Scientist: The target is an EVE domain-containing protein from a Planctomycetota bacterium, possibly just one domain of it: MAEKNHWLFKQEPESFGWKHLVADGSTWWDGVENALACKHLQAIRPHDLIFLYHTGKEKAVVGEMRALSGPAVPPKALAGSKPTVEVAPIRLLPRPVSLAEIKADPLLAGWDLVRLPRLSVLPVSPEQWNRIWELANSNG

The starting binder is a nanobody, numbered sequentially and not by an antibody scheme: QVQLVESGGALVQPGGSLRLSCAASGFTISGLNMRWYRQAPGKEREWVAGMRGDTGSTSYEDSVKGRFTISRDDARNTVYLQMNSLKPEDTAVYYCNVKIYRTYWGQGTQVTVSS

This is the structural model for those sequences.
Amino acid sequence: MAEKNHWLFKQEPESFGWKHLVADGSTWWDGVENALACKHLQAIRPHDLIFLYHTGKEKAVVGEMRALSGPAVPPKALAGSKPTVEVAPIRLLPRPVSLAEIKADPLLAGWDLVRLPRLSVLPVSPEQWNRIWELANSNG
Amino acid sequence: QVQLVESGGALVQPGGSLRLSCAASGFTISGLNMRWYRQAPGKEREWVAGMRGDTGSTSYEDSVKGRFTISRDDARNTVYLQMNSLKPEDTAVYYCNVKIYRTYWGQGTQVTVSS
């Protein structure tokens, strides 16, 4: 069995964040214009797992989502809209894992979340994925 | 072009009621998730209510549950927020939004609850 790919999406939570995603049930992921982020979006497949990272004042990984689709143009998208993926919430992390904790962690220092602060869609290695969960299940 | 226009904001006394409208143009709201937000002076914008386009299911922020009702009229391409038992803390600019490919916001309508 090929392993599922893992991703992280950044989102400013005041306009659309975890609680809005739960209330909506799912969403087509919008606002991605950076070429590398778009390239990552195009590699997502159904059932891939995705961390939700809240930007702004929170600056933390807060929850886990699942891809419901591969790249597609949303059914009601305006003409010329780029393909994106539909996602649904799975669960909140037991606690948020802050960017400060991530920067201080030797296993996470090379991750694109740290190296490319403006990249809004990025891959997560299995090691990085597990380490975020370890942090989320501990007090630090 | 996609547009959302809120209306119906007014000055009302505590305990009063008000109905806000959000008229959409440039797209059809049928099947889309529609939401209301508000922003009080000096505070961050907060989500108030939402309605799923596929099921019609509604959800509300705890502080407005039982007092506010979101509804929609697909034939008029309009979303409403019925606000009852208004309190001074409900004073804010109210916005509707929709997420299609991008998030679109209206300009807002001012609601003031004061004696």
């Amino acid at each position: 069995m090929a392993e599922k790919n893992h991703w992280l999406f950044k989102q400013e939570p005041e306009s659309f964040g975890w609680k809005h995603l739960v209330a909506d049930g799912s969403t087509w992921w919008d606002g991605v214009e950076n070429a590398l982020a778009c390239k990552h979006l195009q590699a997502i497949r159904p059932h891939d797992l995705i961390f939700l990272y809240h930007t702004g004042k929170e600056k933390a990984v807060v929850g886990e989502m699942r891809a419901l689709s591969g790249p597609a143009v949303p059914p009601k998208a305006l003409a010329g809209s780029k393909p994106t993926v539909e996602v649904a919430p799975i669960r909140l992390l037991p606690r948020p894992v802050s960017l400060a904790e991530i920067k201080a962690d030797p296993l996470l220092a090379g991750w694109d979340l740290v190296r490319l602060p403006r990249l809004s869609v990025l891959p997560v290695s299995p090691e990085q994925w597990n380490r975020i969960w370890e942090l989320a299940n501990s007090n630090g | 072009q996609v547009q959302l226009v809120e209306s119906g904001g007014a000055l009302v006394q505590p305990g009063g009621s008000l109905r806000l409208s959000c008229a959409a143009s440039g797209f059809t709201i049928s099947g889309l998730n529609m939401r209301w937000y508000r922003q009080a002076p000096g505070k961050e914008r907060e989500w108030v209510a939402g309605m799923r386009g596929d099921t019609g299911s509604t959800s509300y922020e705890d502080s407005v549950k039982g007092r506010f009702t979101i509804s929609r009229d697909d034939a008029r391409n309009t979303v409403y927020l019925q606000m009852n038992s208004l309190k001074p803390e409900d004073t804010a600019v109210y916005y509707c939004n929709v997420k299609i490919y991008r998030t679109y916001w209206g300009q807002g309508t001012q609601v003031t609850v004061s004696s």

Where do they meet?

Colleague: Mostly on the target's loops around Ser15, Asp30 and Lys76 to Lys82, plus a helix carrying His20, Ala23 and Asp24. The nanobody uses all three CDRs and framework residues such as Tyr37 and Trp47. Every structure and binding effect here is a computed prediction, with no laboratory measurement behind it.

Scientist: Then take the starting design as the incumbent, our best so far. What does I100D do in CDR3?

Colleague: It is predicted to weaken binding. The binder's Ile100 only grazes the target's Lys76, Ala77 and Leu78, and with aspartate the model cannot place the nanobody reliably. In these surroundings the new charge may go without polar partners, though such faint contacts explain little.

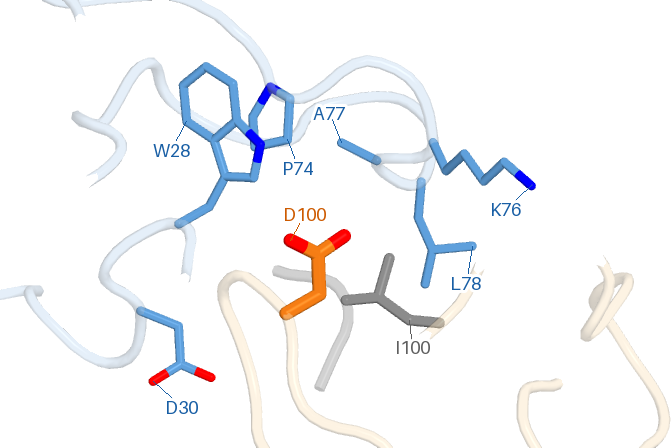
I100D laid onto the starting design's pose near the target's Lys76, Ala77 and Leu78, with the old side chain gray, the new one orange and target residues blue. Throughout, dashed lines are the polar contacts of just the one model drawn; the text counts only contacts that most of the models share.

Scientist: And K99Q, next door?

Colleague: That substitution is predicted to weaken binding too. The binder's Lys99 lies against the target's Phe16 and Asp30, forming a salt bridge with the latter. The glutamine design has no dependable pose. Glutamine is shorter and neutral, so a loss of reach or charge is a plausible cause.

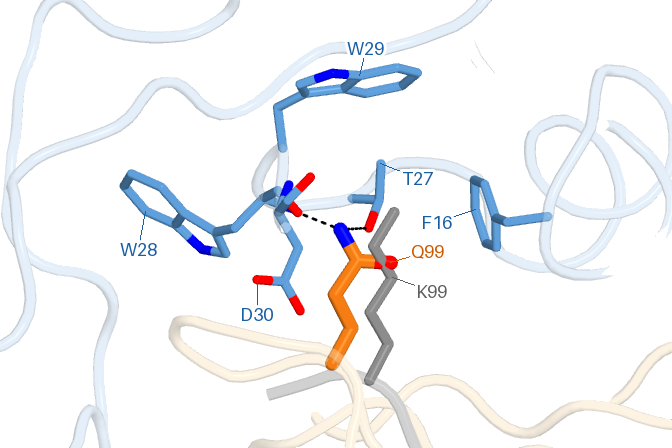
K99Q with the target's Phe16, Trp28 and Asp30.

Scientist: What about N97T, at the base of CDR3?

Colleague: Binding is predicted to weaken. The binder's Asn97 just brushes the target's Ser15, and the threonine version yields no trustworthy complex. The contacts don't account for this. Threonine branches close to the backbone, which could disturb how the loop is supported.

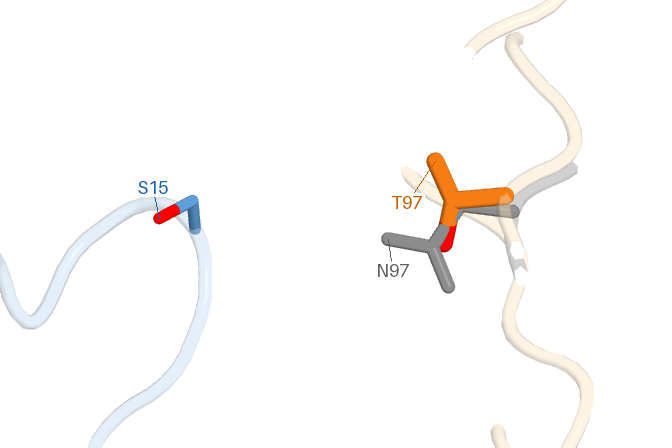
N97T beside the target's Ser15.

Scientist: How does Y101H fare, further along that loop?

Colleague: It is predicted to leave binding about the same, so the incumbent stays. The binder's Tyr101 rests against the target's Ser81 and Lys82, while histidine sits against Pro74 and Ser81 and hydrogen-bonds to the serine. Elsewhere, the binder's Tyr37 leaves the target's His20 and settles against Ser15, and its Trp47 loses touch with Ala23. Gains and losses seem to cancel.

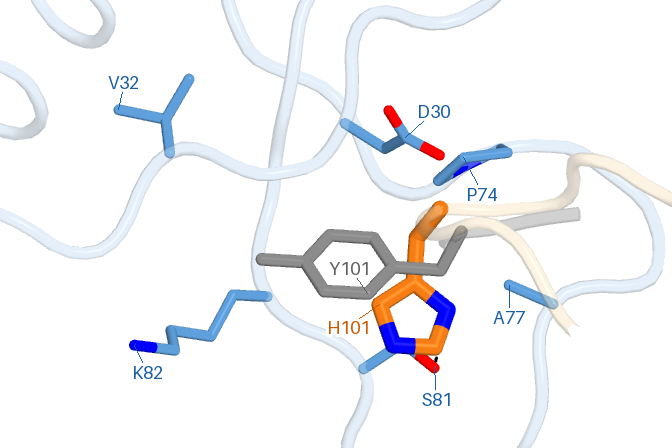
Y101H among the target's Pro74, Ser81 and Lys82.

Scientist: Moving to CDR1, what happens with G31P?

Colleague: The substitution is predicted to weaken binding. The binder's Gly31 makes only glancing contact with the target's Lys76, and the proline design's placement is uncertain. Glycine permits backbone angles that other residues resist, so loop shape may matter more here than direct contact.

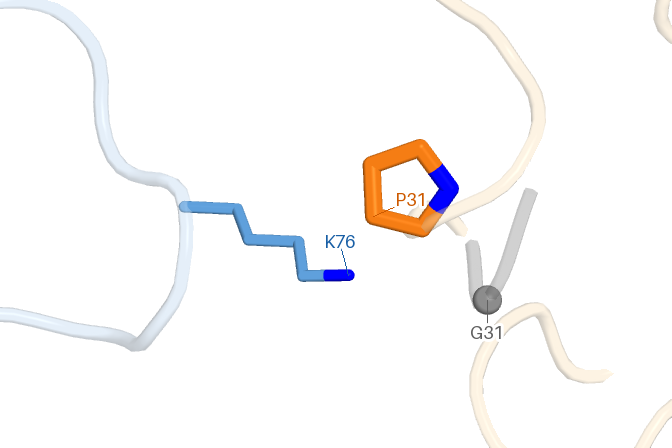
G31P near the target's Lys76.

Scientist: And L32E, in the same loop?

Colleague: It is also predicted to weaken binding. The binder's Leu32 leans on the target's Lys76, and glutamate gives no convincing arrangement. An acid beside a lysine sounds attractive, but much of a lysine side chain is hydrocarbon. Leucine may suit that nonpolar stretch better than a charge does.

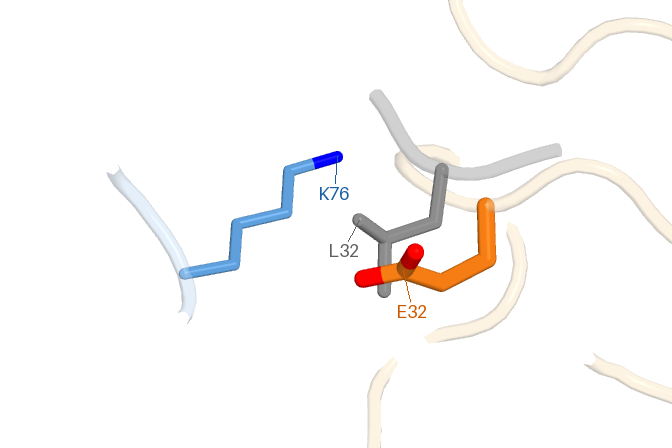
L32E next to the target's Lys76.

Scientist: What does R35T do, at the end of CDR1?

Colleague: Binding is predicted to weaken. The binder's Arg35 forms a salt bridge with the target's Asp24 and lies against Phe16. With threonine, the docking is unresolved. A short, neutral side chain cannot supply that charge pair, which is the likely cost.

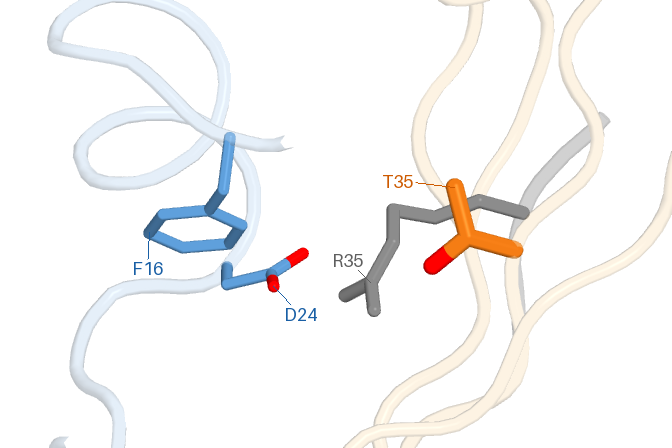
R35T with the target's Phe16 and Asp24.

Scientist: How about N33H, also in CDR1?

Colleague: This design is predicted to weaken binding as well. The binder's Asn33 nestles against the target's Asp24, whereas the histidine version finds no secure pose. Both residues can hydrogen-bond, but the ring is bulkier and may not fit where the amide does.

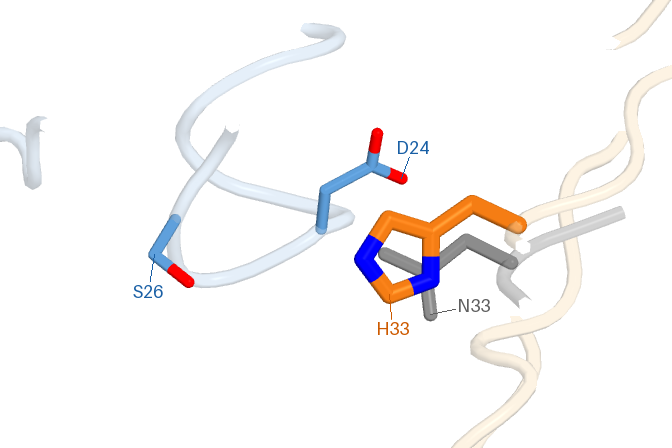
N33H near the target's Asp24 and Ser26.

Scientist: Back in CDR3, what about Y101S?

Colleague: It is predicted to strengthen binding, and this design becomes the incumbent. Where tyrosine lies against the target's Ser81 and Lys82, serine touches Pro74 and hydrogen-bonds to Ser81. The binder's Tyr37 again gives up His20 and settles against Ser15, while its Arg35 comes away from Phe16.

Scientist: Doesn't histidine make that same hydrogen bond?

Colleague: It does, so the bond alone is unlikely to explain the gain. My inference is that the much smaller serine lets CDR3 fit the target's loop more comfortably than either ring.

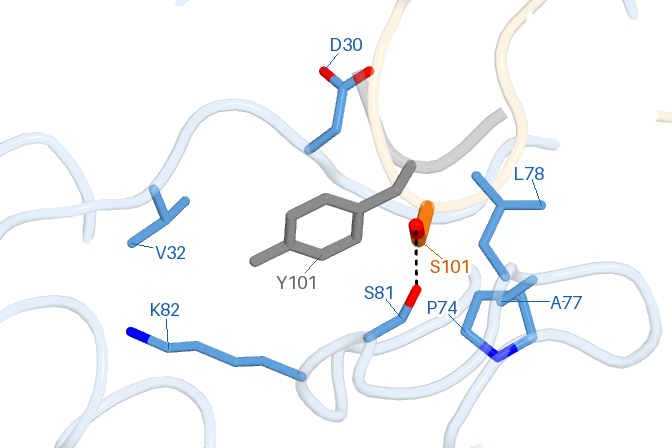
Y101S among the target's Pro74, Ser81 and Lys82.

Scientist: With Ser101 carried forward, what does G31Q do?

Colleague: It is predicted to weaken binding. The binder's Gly31 still only skims the target's Lys76, and the glutamine design cannot be positioned with confidence. Since both rigid proline and flexible glutamine do worse, this spot may need glycine's backbone freedom or its lack of bulk.

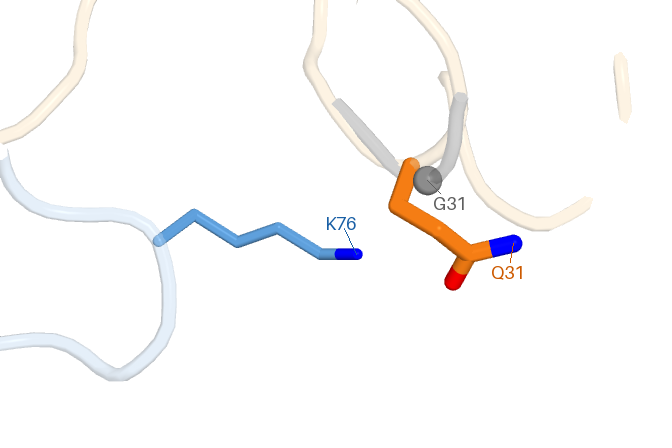
G31Q near the target's Lys76.

Scientist: And N33Y, in CDR1?

Colleague: That is predicted to weaken binding sharply. In the incumbent, the binder's Asn33 sits against the target's Asp24 and hydrogen-bonds to its backbone. Tyrosine leaves no credible pose. Together with histidine, it suggests a tight polar space that suits a compact amide and has little room for rings.

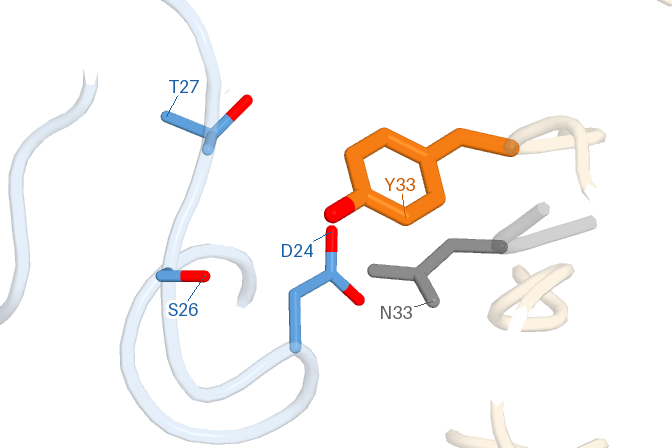
N33Y with the target's Asp24, Ser26 and Thr27.

Scientist: What happens with S59R, in CDR2?

Colleague: Binding is predicted to weaken. The binder's Ser59 is only marginally in touch with the target's Ala23, and the arginine design has no settled orientation. That small contact reveals little, though a long, charged side chain might crowd the helix.

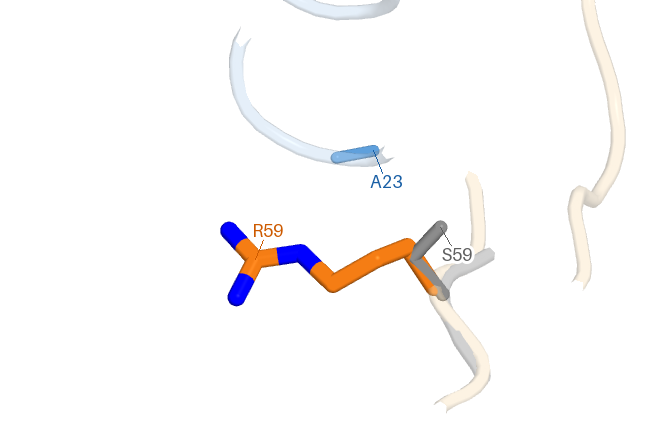
S59R beside the target's Ala23.

Scientist: What does I100D do on the present incumbent?

Colleague: Here it is predicted to strengthen binding, giving a new incumbent with both Asp100 and Ser101. Isoleucine rests against the target's Lys76 and Ala77. Aspartate instead fits against Pro74 and Leu78, with hydrogen bonds to Ser81 and the Leu78 backbone. The binder's Phe27 and Val98 also close in on Leu78.

Scientist: Is anything given up, and why does the outcome reverse?

Colleague: The binder's Lys99 trades its salt bridge with the target's Asp30 for a hydrogen bond to Thr27. Its Ser101 loses the bond to Ser81, and its Thr103 loses a backbone bond to Asp30. The only sequence difference from the earlier I100D design is Y101S, so removing the neighbouring ring probably lets the aspartate reach polar partners. A substitution's value can depend on the residue beside it.

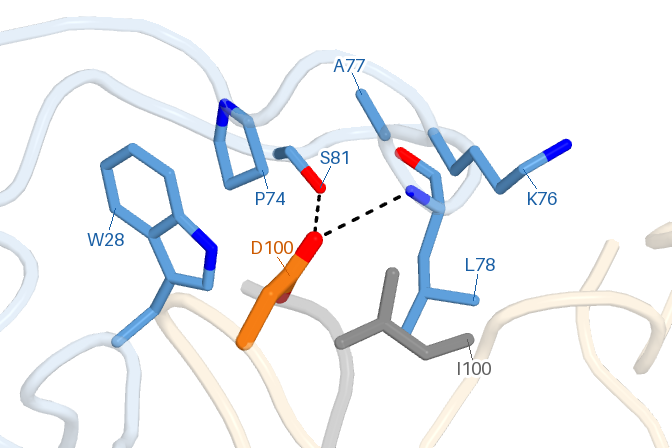
I100D among the target's Pro74, Lys76, Ala77, Leu78 and Ser81.

Scientist: From that pair, how does S30T in CDR1 fare?

Colleague: Binding is predicted to stay essentially unchanged, and the incumbent keeps its serine. The binder's Ser30 hardly meets the target's Lys76, while Thr30 hydrogen-bonds to it through the backbone. That bond needs no particular side chain, and serine makes it in the starting design, so the extra methyl seems to add little.

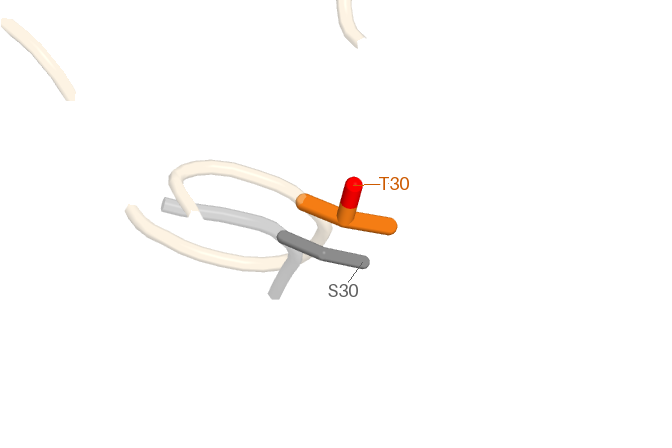
S30T, with no target residue close enough to be drawn.

Scientist: And T103N, late in CDR3?

Colleague: It is predicted to weaken binding by a wide margin. The binder's Thr103 hydrogen-bonds to the target's Asp30, and with asparagine no reliable complex emerges. An amide can donate a hydrogen bond too, but its different reach and shape may be a poor match here.

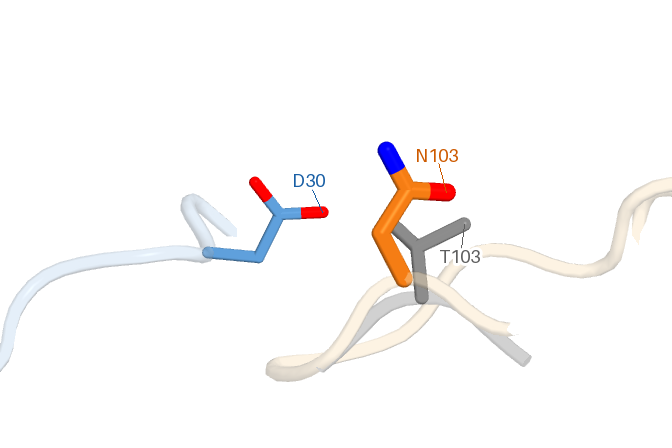
T103N beside the target's Asp30.

Scientist: What about T103S at the same position?

Colleague: That is predicted to weaken binding, though less severely. Serine keeps a hydroxyl, yet the hydrogen bond to the target's Asp30 gives way to a faint touch. Threonine's methyl branch may hold the hydroxyl in position, a geometry that neither serine nor asparagine reproduces.

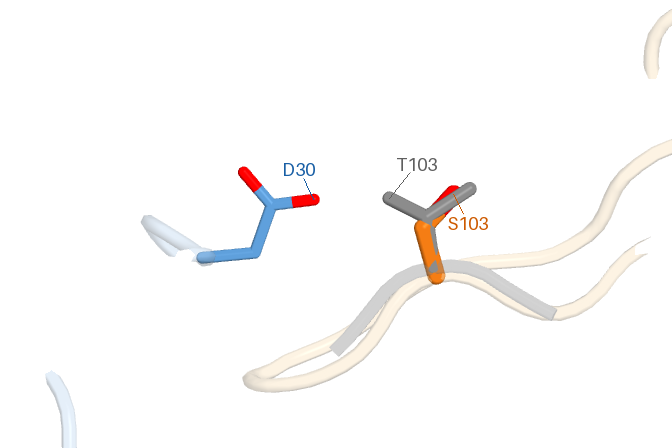
T103S beside the target's Asp30.

Scientist: What does R52Q do in CDR2?

Colleague: It is predicted to strengthen binding greatly, and this design takes over as incumbent. The binder's Arg52 lies against the target's Asp24 and hydrogen-bonds to its backbone. Glutamine stays against Asp24 but bonds to the backbone of Ala23. The binder's Asn33 gains a hydrogen bond to the target's Ser26 backbone, and its Asp100 comes to rest against Trp28.

Scientist: Why would dropping a positive charge beside an aspartate help?

Colleague: Arg52 makes no salt bridge with it in the model, and the binder's Arg35 fills that role. A shorter, neutral donor may serve the backbone just as well while letting the neighbouring loops seat more closely.

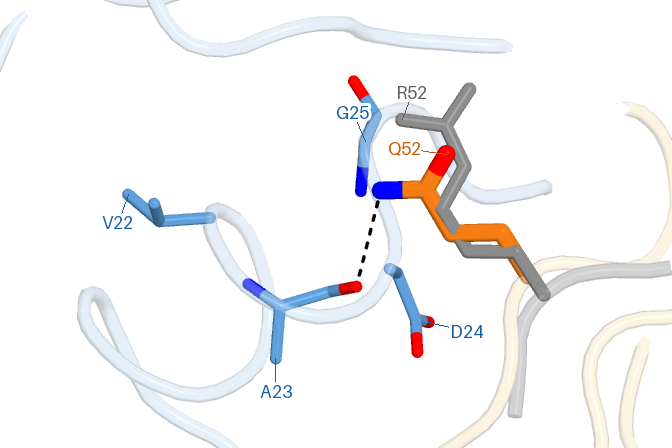
R52Q with the target's Ala23, Asp24 and Gly25.

Scientist: So which design is best overall?

Colleague: The one combining R52Q, I100D and Y101S. Its modelled interface is confident, and it is predicted to bind far more strongly than the start. Its sequence is: QVQLVESGGALVQPGGSLRLSCAASGFTISGLNMRWYRQAPGKEREWVAGMQGDTGSTSYEDSVKGRFTISRDDARNTVYLQMNSLKPEDTAVYYCNVKDSRTYWGQGTQVTVSS

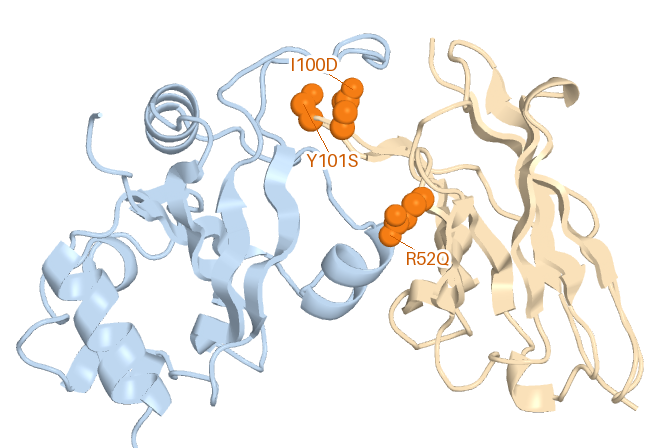
The whole final complex, with the target pale blue, the binder pale orange and the side chains changed by R52Q, I100D and Y101S as orange spheres.

Scientist: What does this target want from a binder?

Colleague: Around the target's Ala23, Asp24 and Ser26, the predictions favor amides at binder positions 33 and 52 to hydrogen-bond with the backbone, and Arg35 to pair with Asp24. The binder's Tyr37 and Trp47 provide aromatic surface against Ser15 and the helix.

In CDR3, they favor a small serine at 101 together with aspartate at 100, which bonds to the target's Leu78 backbone and Ser81. The binder's Val2, Phe27, Val98 and Tyr104 gather around Leu78, and its Leu32 lies against Lys76. A long lysine at 99 reaches the target's Phe16, Thr27 and Trp28, while threonine at 103 holds Asp30.

On the binder, the predictions argue against rings at 33, an acid at 32, arginine at 59, shorter neutral residues at 35 or 99, and replacing Gly31, Asn97 or Thr103 with the alternatives tried. They favor Asp100 with serine beside it, but not with tyrosine, so those two positions are best chosen together.